The target is an aspartyl/asparaginyl beta-hydroxylase domain-containing protein from Streptomyces. Its site is made mostly of strands and loops, with aromatic, aliphatic and charged side chains.

Target sequence: MVTTLPTAATAAQTGPRRAEVLNQVARLADLEESAVERMRAEALGAPTRGVVAYGEYQSGGWWTTSLLNHSGDPHDVVIGDGRPRPTSLLEEMPATARFLDSLGLDFMYVRLARLEPHSYLWEHRDYADLWETDRHRLHIPLVTNPSAVLVTAGARVHMAAGALWRLTPSQAHGVCNTTGPDRLHLIADVYADDAYQAWPPARTCTTGTRRTCRR

The starting design is a three-helix minibinder of 70 residues: MTFEEKLKRFKELVKEYPKDPDLADEFIDIFIQIQRDLYDELEKQGYYENDPEKGQEIARKWIKEFLESL

Structure prediction before any mutation:
């Protein structure tokens, strides 16, 4: 039974501080309700079984199915480089495909992620070398509830539907969906390039929050 | 609470909170506290500043073993 904090060899005591908590999760834009509703309907109607996402961090109940990836296989959850292909699942989701195209971003990988009720994913870091210099991770909640929370830096954050959010995956983050129903997000990794730096266009940013609009 | 007490309480909550929605907030709080303790310890040891990949490996191993004990 694991009863104590891990003990490791002493590491050097100096170096850059962790990124600010405010950089760990941000609401970047509000989305048109009808667009979210269409994407939700397509996601809920999708006939695919996902795969349990690989990881030592989960209780079970996290399922992933790919929409844009390097192979075109919806069950391939590997994040690859280069221009992604649509999977057969995205071909069944034309409103979602149009929405993704409308963002004008350069996608690396896009997936649906389902988190069942009473399920949790422990805090972890994704790819220390893939963070703000190479990519950004965006979340579009399609089905959610107030008890579905991101956990990061000692805080809980509910990513509400109707918005596009950014998560900083190189910082420790976890999630739980305590009471349900299912939580279903689009999760998109986008390249940290000129298209992202120019995003969102003024017309798509409907909130006045300085942090989300002034990237 | 001590770290050991948090772990014990978490094991109880995992079994019970699906049956009792009133436990959900406590589940989330204990979930957060255990993870803060884990990552605060790794930060004290300097892994995030100096060797983040090794820090991640240590955390991954600890979490895997803990989840298998549930």
């Amino acid at each position: 039974m694991v009863t104590t904090l891990p003990t490791a060899a002493t590491a050097a005591q100096t170096g850059p501080r962790r990124a600010e908590v405010l950089n760990q999760v941000a609401r970047l834009a509000d989305l048109e309700e009808s667009a979210v509703e269409r994407m939700r309907a397509e996601a809920l109607g999708a006939p695919t079984r996902g795969v349990v996402a690989y990881g030592e961090y989960q209780s079970g109940g996290w399922w992933t199915t790919s929409l844009l990836n390097h192979s075109g296989d919806p069950h391939d959850v590997v994040i690859g480089d280069g221009r992604p292909r649509p999977t057969s699942l995205l071909e069944e989701m034309p409103a979602t495909a149009r929405f993704l195209d409308s963002l004008g971003l350069d996608f690396m990988y896009v997936r649906l992620a389902r988190l069942e009720p009473h399920s949790y994913l422990w805090e972890h870091r994704d790819y220390a070398d893939l963070w703000e210099t190479d990519r950004h991770r965006l979340h579009i909640p399609l089905v959610t509830n107030p008890s579905a929370v991101l956990v990061t830096a000692g805080a809980r954050v509910h990513m509400a539907a109707g918005a596009l959010w950014r998560l900083t995956p190189s910082q420790a983050h976890g999630v739980c969906n305590t009471t349900g129903p299912d939580r279903l997000h689009l999760i998109a990794d986008v390249y940290a390039d000129d298209a992202y730096q120019a995003w969102p266009p003024a017309r798509t940013c409907t909130t006045g929050t300085r942090r989300t609009c002034r990237r | 609470m001590t770290f050991e007490e948090k772990l014990k309480r978490f094991k109880e909550l995992v079994k019970e909170y699906p049956k009792d929605p009133d436990l959900a907030d406590e589940f989330i709080d204990i979930f957060i506290q255990i993870q803060r303790d884990l990552y605060d310890e790794l930060e004290k040891q300097g892994y995030y500043e100096n060797d983040p990949e090794k820090g991640q490996e240590i955390a991954r191993k600890w979490i895997k073993e803990f989840l298998e004990s549930l």

Every structure and binding outcome here comes from computation, with no experiment behind it. Each variant is compared with its parent, the best design so far.

## Both ends of the chain

What happens when F3I, I63V and L70E are made together? Predicted binding is weaker. Binder position 3 lets go of target T4 and L5, V63 keeps target W122 but loses Y57, and position 70 gives up a faint contact with target Y120. The binder also shifts, and no single change can be blamed.

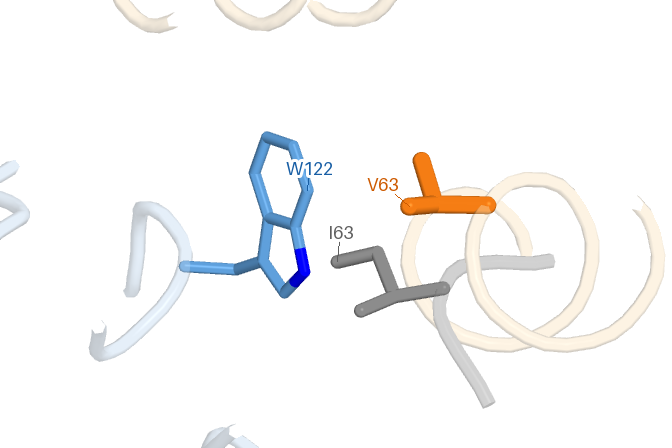
I63V near target W122, with the old binder laid onto the new pose (old side chain gray, new orange, target residues blue). Only one of the repeated predictions is pictured each time, with dashes for its possible hydrogen bonds; the description keeps to bonds found in a majority of the models.

## Aromatics along helix 2

How does helix 2 take I28W, D29W and E41F? The variant scores far below the parent and cannot be placed reliably on the target. In the parent, I28 nestles among target V149, R156, C176 and T178, D29 pairs with target R156, and E41 touches target L5. Crowding and a missing salt bridge are plausible causes.

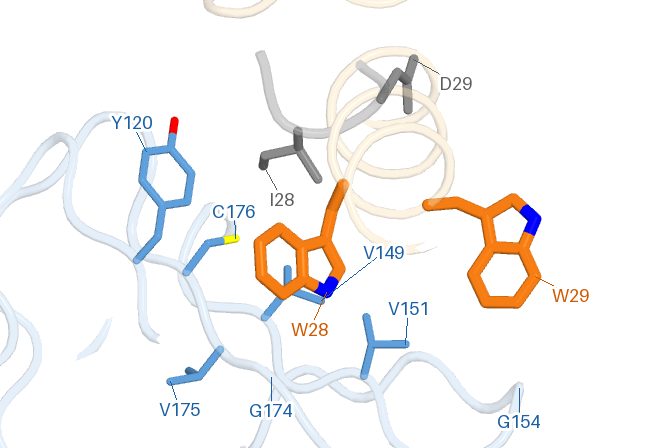
I28W and D29W near target V149, V151 and C176.

## A proline and a histidine

What do F3I, D25P and Y39H bring? They bring a predicted loss. In helix 2, proline removes the salt bridge from binder D25 to target R156, although H39 still hydrogen-bonds to target E123. Binder I3 keeps target L5 but not T4. The lost charge pair may matter, but it is not tested alone.

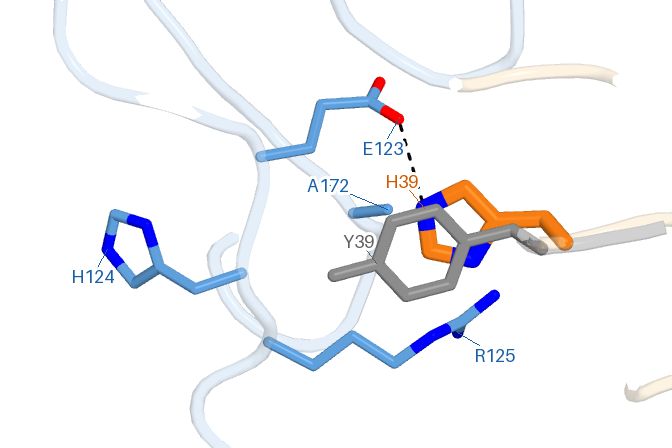
Y39H near target E123, R125 and A172.

## Positions 7, 31 and 47

Where do L7S, F31V and Y47F lead? Predicted affinity decreases sharply, leaving no trustworthy model of the complex. The parent's F31, on helix 2, lies against target Y120, W122, V151 and C176, a patch valine probably cannot cover. Binder L7 and Y47, which touch the target's N-terminal stretch, may share responsibility.

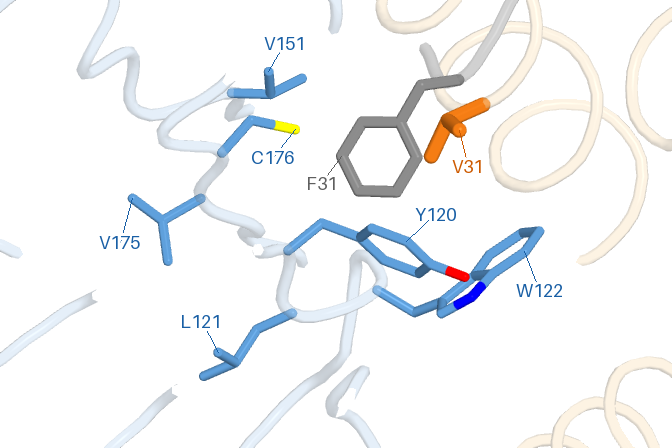
F31V near target Y120, W122, V151 and C176.

## A hydroxyl on helix 1

Does F3Y make a difference? The variant scores about level with the parent and is not kept. Either ring rests on target T4 and L5, so the hydroxyl appears to add little.

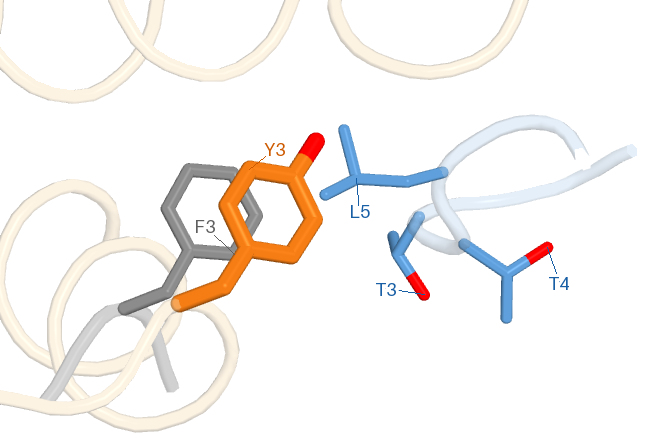
F3Y beside target T3, T4 and L5.

## Two acids and an amide

How do F31D, N50Q and Q56E fare? Together they underperform in silico. Binder D31 hydrogen-bonds to target W122 but abandons Y120, V151 and C176. The binder's loop residue Q50 makes no lasting contact, while its E56 gains a salt bridge to target R125. Putting a charge beside a hydrophobic patch is the likeliest cost.

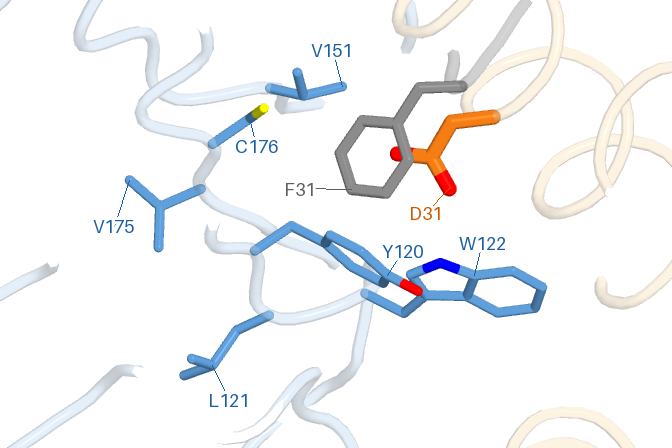
F31D near target Y120, W122, V151 and C176.

## Arginine at position 28

What about I28R alone? Predicted affinity decreases. The arginine retains isoleucine's contacts with target V149, C176 and T178, but brings positive charge close to target R156, whose salt bridge with binder D25 disappears. Repulsion is a reasonable explanation.

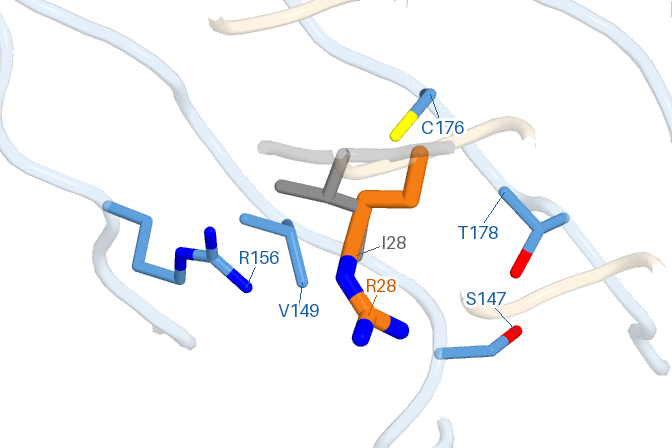
I28R among target V149, R156, C176 and T178.

## Asparagine at position 60

What does R60N do on helix 3? Predicted binding is essentially unchanged, and the parent stays. Asparagine still touches target E56 but loses the salt bridge to it, along with the contact with target Y57. Those interactions seem dispensable in this parent.

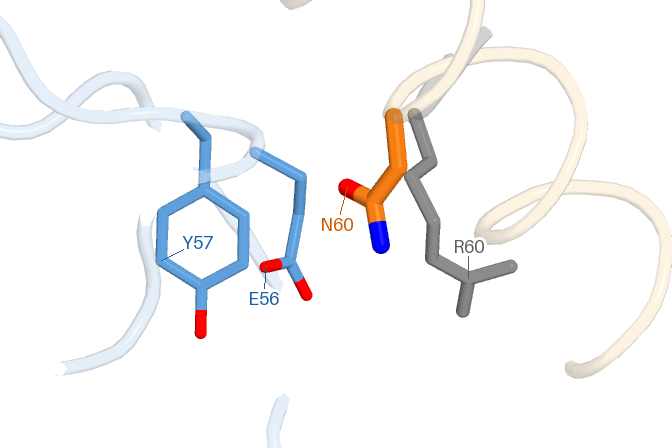
R60N beside target E56 and Y57.

## Valine at position 63

How does I63V behave by itself? It ties roughly with the parent in silico and is set aside. The shorter side chain keeps target W122 and loses Y57. This suggests that the earlier loss with F3I and L70E involves at least one of those partners.

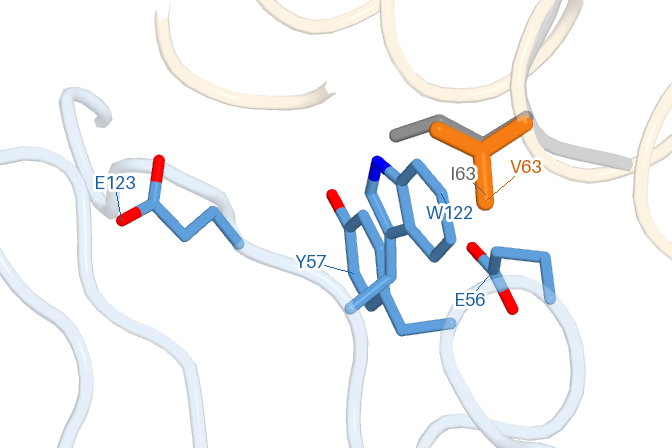
I63V near target Y57 and W122.

## Glutamate at position 56

And Q56E by itself? It outperforms the parent in silico and is carried forward. Like glutamine, this helix 3 glutamate touches target R125 and hydrogen-bonds to its backbone, and binder R60 now bonds to that backbone too. Negative charge may suit the nearby arginine, though no salt bridge appears here. The result also points to F31D or N50Q as the burden in the earlier trio.

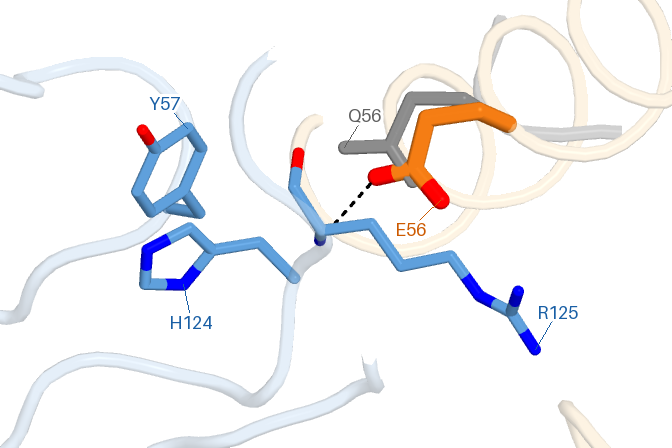
Q56E near target Y57, H124 and R125.

## Across helices 2 and 3

What follows from I32Y, A59K and I63V? Predicted affinity increases, and all three enter the parent. Where I32 touches target V151 and G154, tyrosine reaches target W122, E123, V151 and G174 and hydrogen-bonds to the backbones of L121 and V175. Binder K59 bonds to the backbone of target E123, whereas alanine has no stable partner, and V63 keeps target W122.

The binder shifts, and its F3 and L7 leave the target's N-terminus. The longer reach of tyrosine and lysine probably helps, but neither is tested separately.

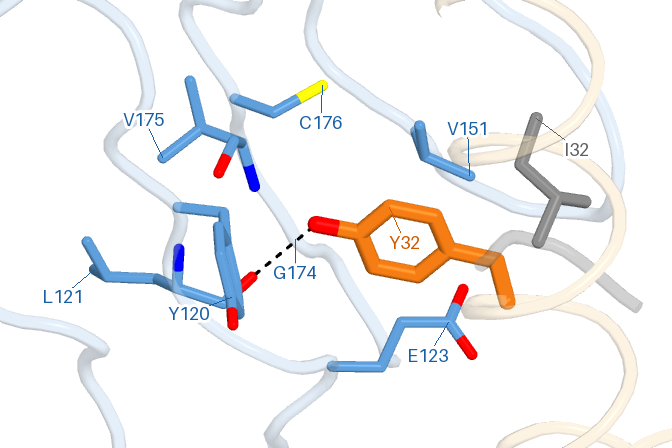
I32Y among target L121, E123, V151 and V175.

## Glutamine at position 31

How does this parent respond to F31Q? Predicted binding is weaker. Glutamine holds target W122 but loses Y120. The binder moves, bringing its F10 onto both rings, while its Y32 loses target L121, W122 and E123. The new packing apparently fails to repay those losses.

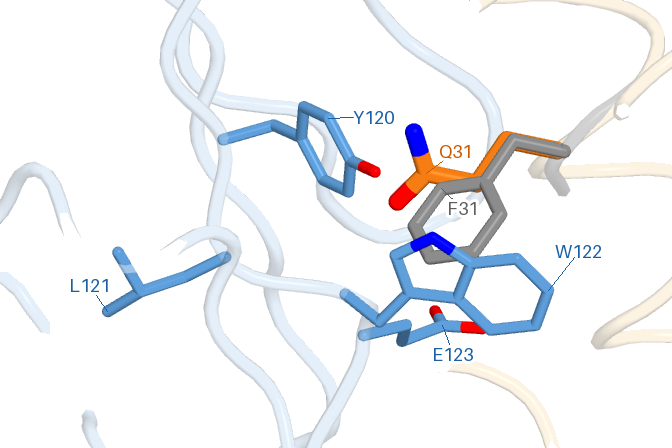
F31Q near target Y120 and W122, with the old binder laid onto the new pose.

## Asparagine at position 35

What is the effect of Q35N on helix 2? It is a large predicted loss. Asparagine preserves glutamine's contacts with target W122 and E123 and even adds a hydrogen bond to W122, so local contacts do not explain the result. The cause may be the accompanying shift, which takes binder P21 and A24 off target T179 and T178.

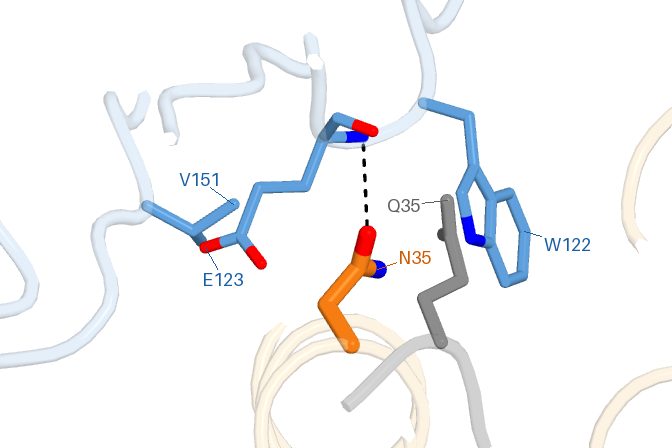
Q35N near target W122, E123 and V151.

## Aspartate at position 53

Does E53D matter on helix 3? Predicted affinity holds about steady, and the change is not adopted. Glutamate has no persistent contact and aspartate only grazes target Y127, so little seems to be at stake in this orientation.

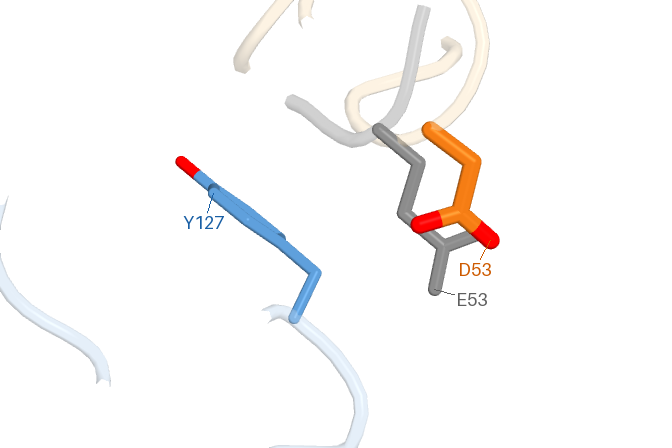
E53D beside target Y127.

## The ends of helix 2

What comes of P21A, A24L and Q45S? The variant underperforms badly in silico, with no dependable bound arrangement. The parent's P21 and A24 sit against target T179 and T178, while its Q45 has no regular partner. Leucine may be too bulky, or proline may help shape the start of the helix, but these effects cannot be separated.

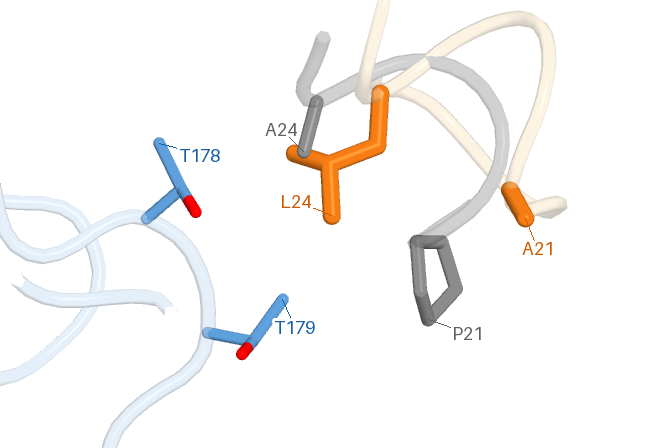
A24L and P21A near target T178 and T179, with the variant laid onto the parent's pose.

## Positions 31, 35 and 53

What if F31Q, Q35N and E53D come together? The combination scores above the parent and is kept, although singly two are predicted losses and one is neutral. Binder Q31 again keeps only target W122, and N35 hydrogen-bonds to that residue while giving up its bond to the target E123 backbone. As with F31Q alone, binder F10 gains the two target rings and Y32 loses several contacts.

In the shifted binder, however, D53 now lies against target Y127 and A128 and bonds to the A128 backbone, despite the like charge of target D129 nearby. The three changes plausibly support an orientation that none secures alone.

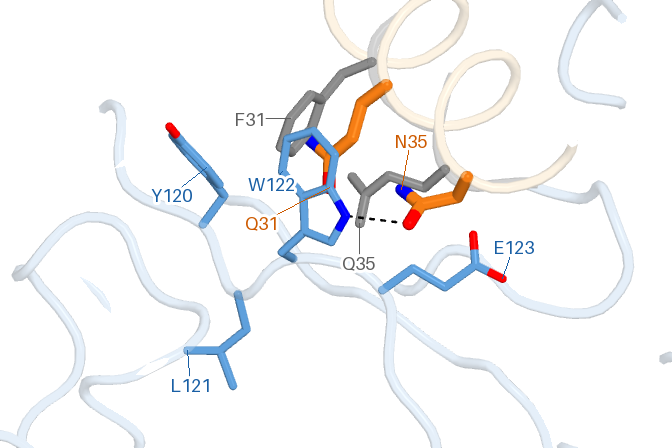
F31Q and Q35N near target Y120, W122 and E123.

## What the target wants

That variant is the best overall and scores far above the starting design, carrying F31Q, I32Y, Q35N, E53D, Q56E, A59K and I63V.

Final sequence: MTFEEKLKRFKELVKEYPKDPDLADEFIDIQYQINRDLYDELEKQGYYENDPDKGEEIKRKWVKEFLESL

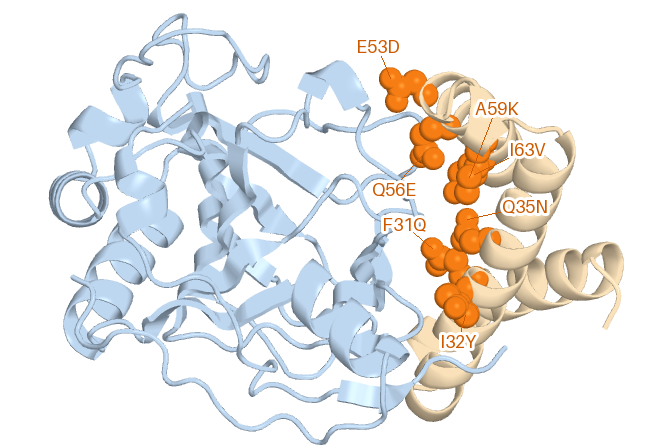
The final complex, target pale blue and binder pale orange, with side chains that differ from the start as orange spheres.

The predictions favor hydrophobic cover for target Y57, Y120 and W122, supplied by binder F10, V14, F27, I34, V63, F66 and L67. Near target T178 and T179, they favor keeping the binder's compact P21 and A24 and aliphatic I28.

Polar side chains surround this core. Binder D25 and D29 form salt bridges with target arginines, the first with R211 and the second with R156 and R214. On helix 3, acidic D53 and E56 and long, basic K59 and R60 hydrogen-bond to the target backbone at E123, R125 and A128. Of these, only glutamate at 56 shows a predicted gain as a single change. Binder Y32 ends up against target G154 and C213.

The predictions argue against positive charge at binder position 28 and, less certainly, against bulky replacements at 24, 28 and 29 or valine or aspartate at 31. They prefer phenylalanine at 31 and glutamine at 35 when either is changed alone, yet favor Q31 and N35 together with D53, so these positions are best judged as a set.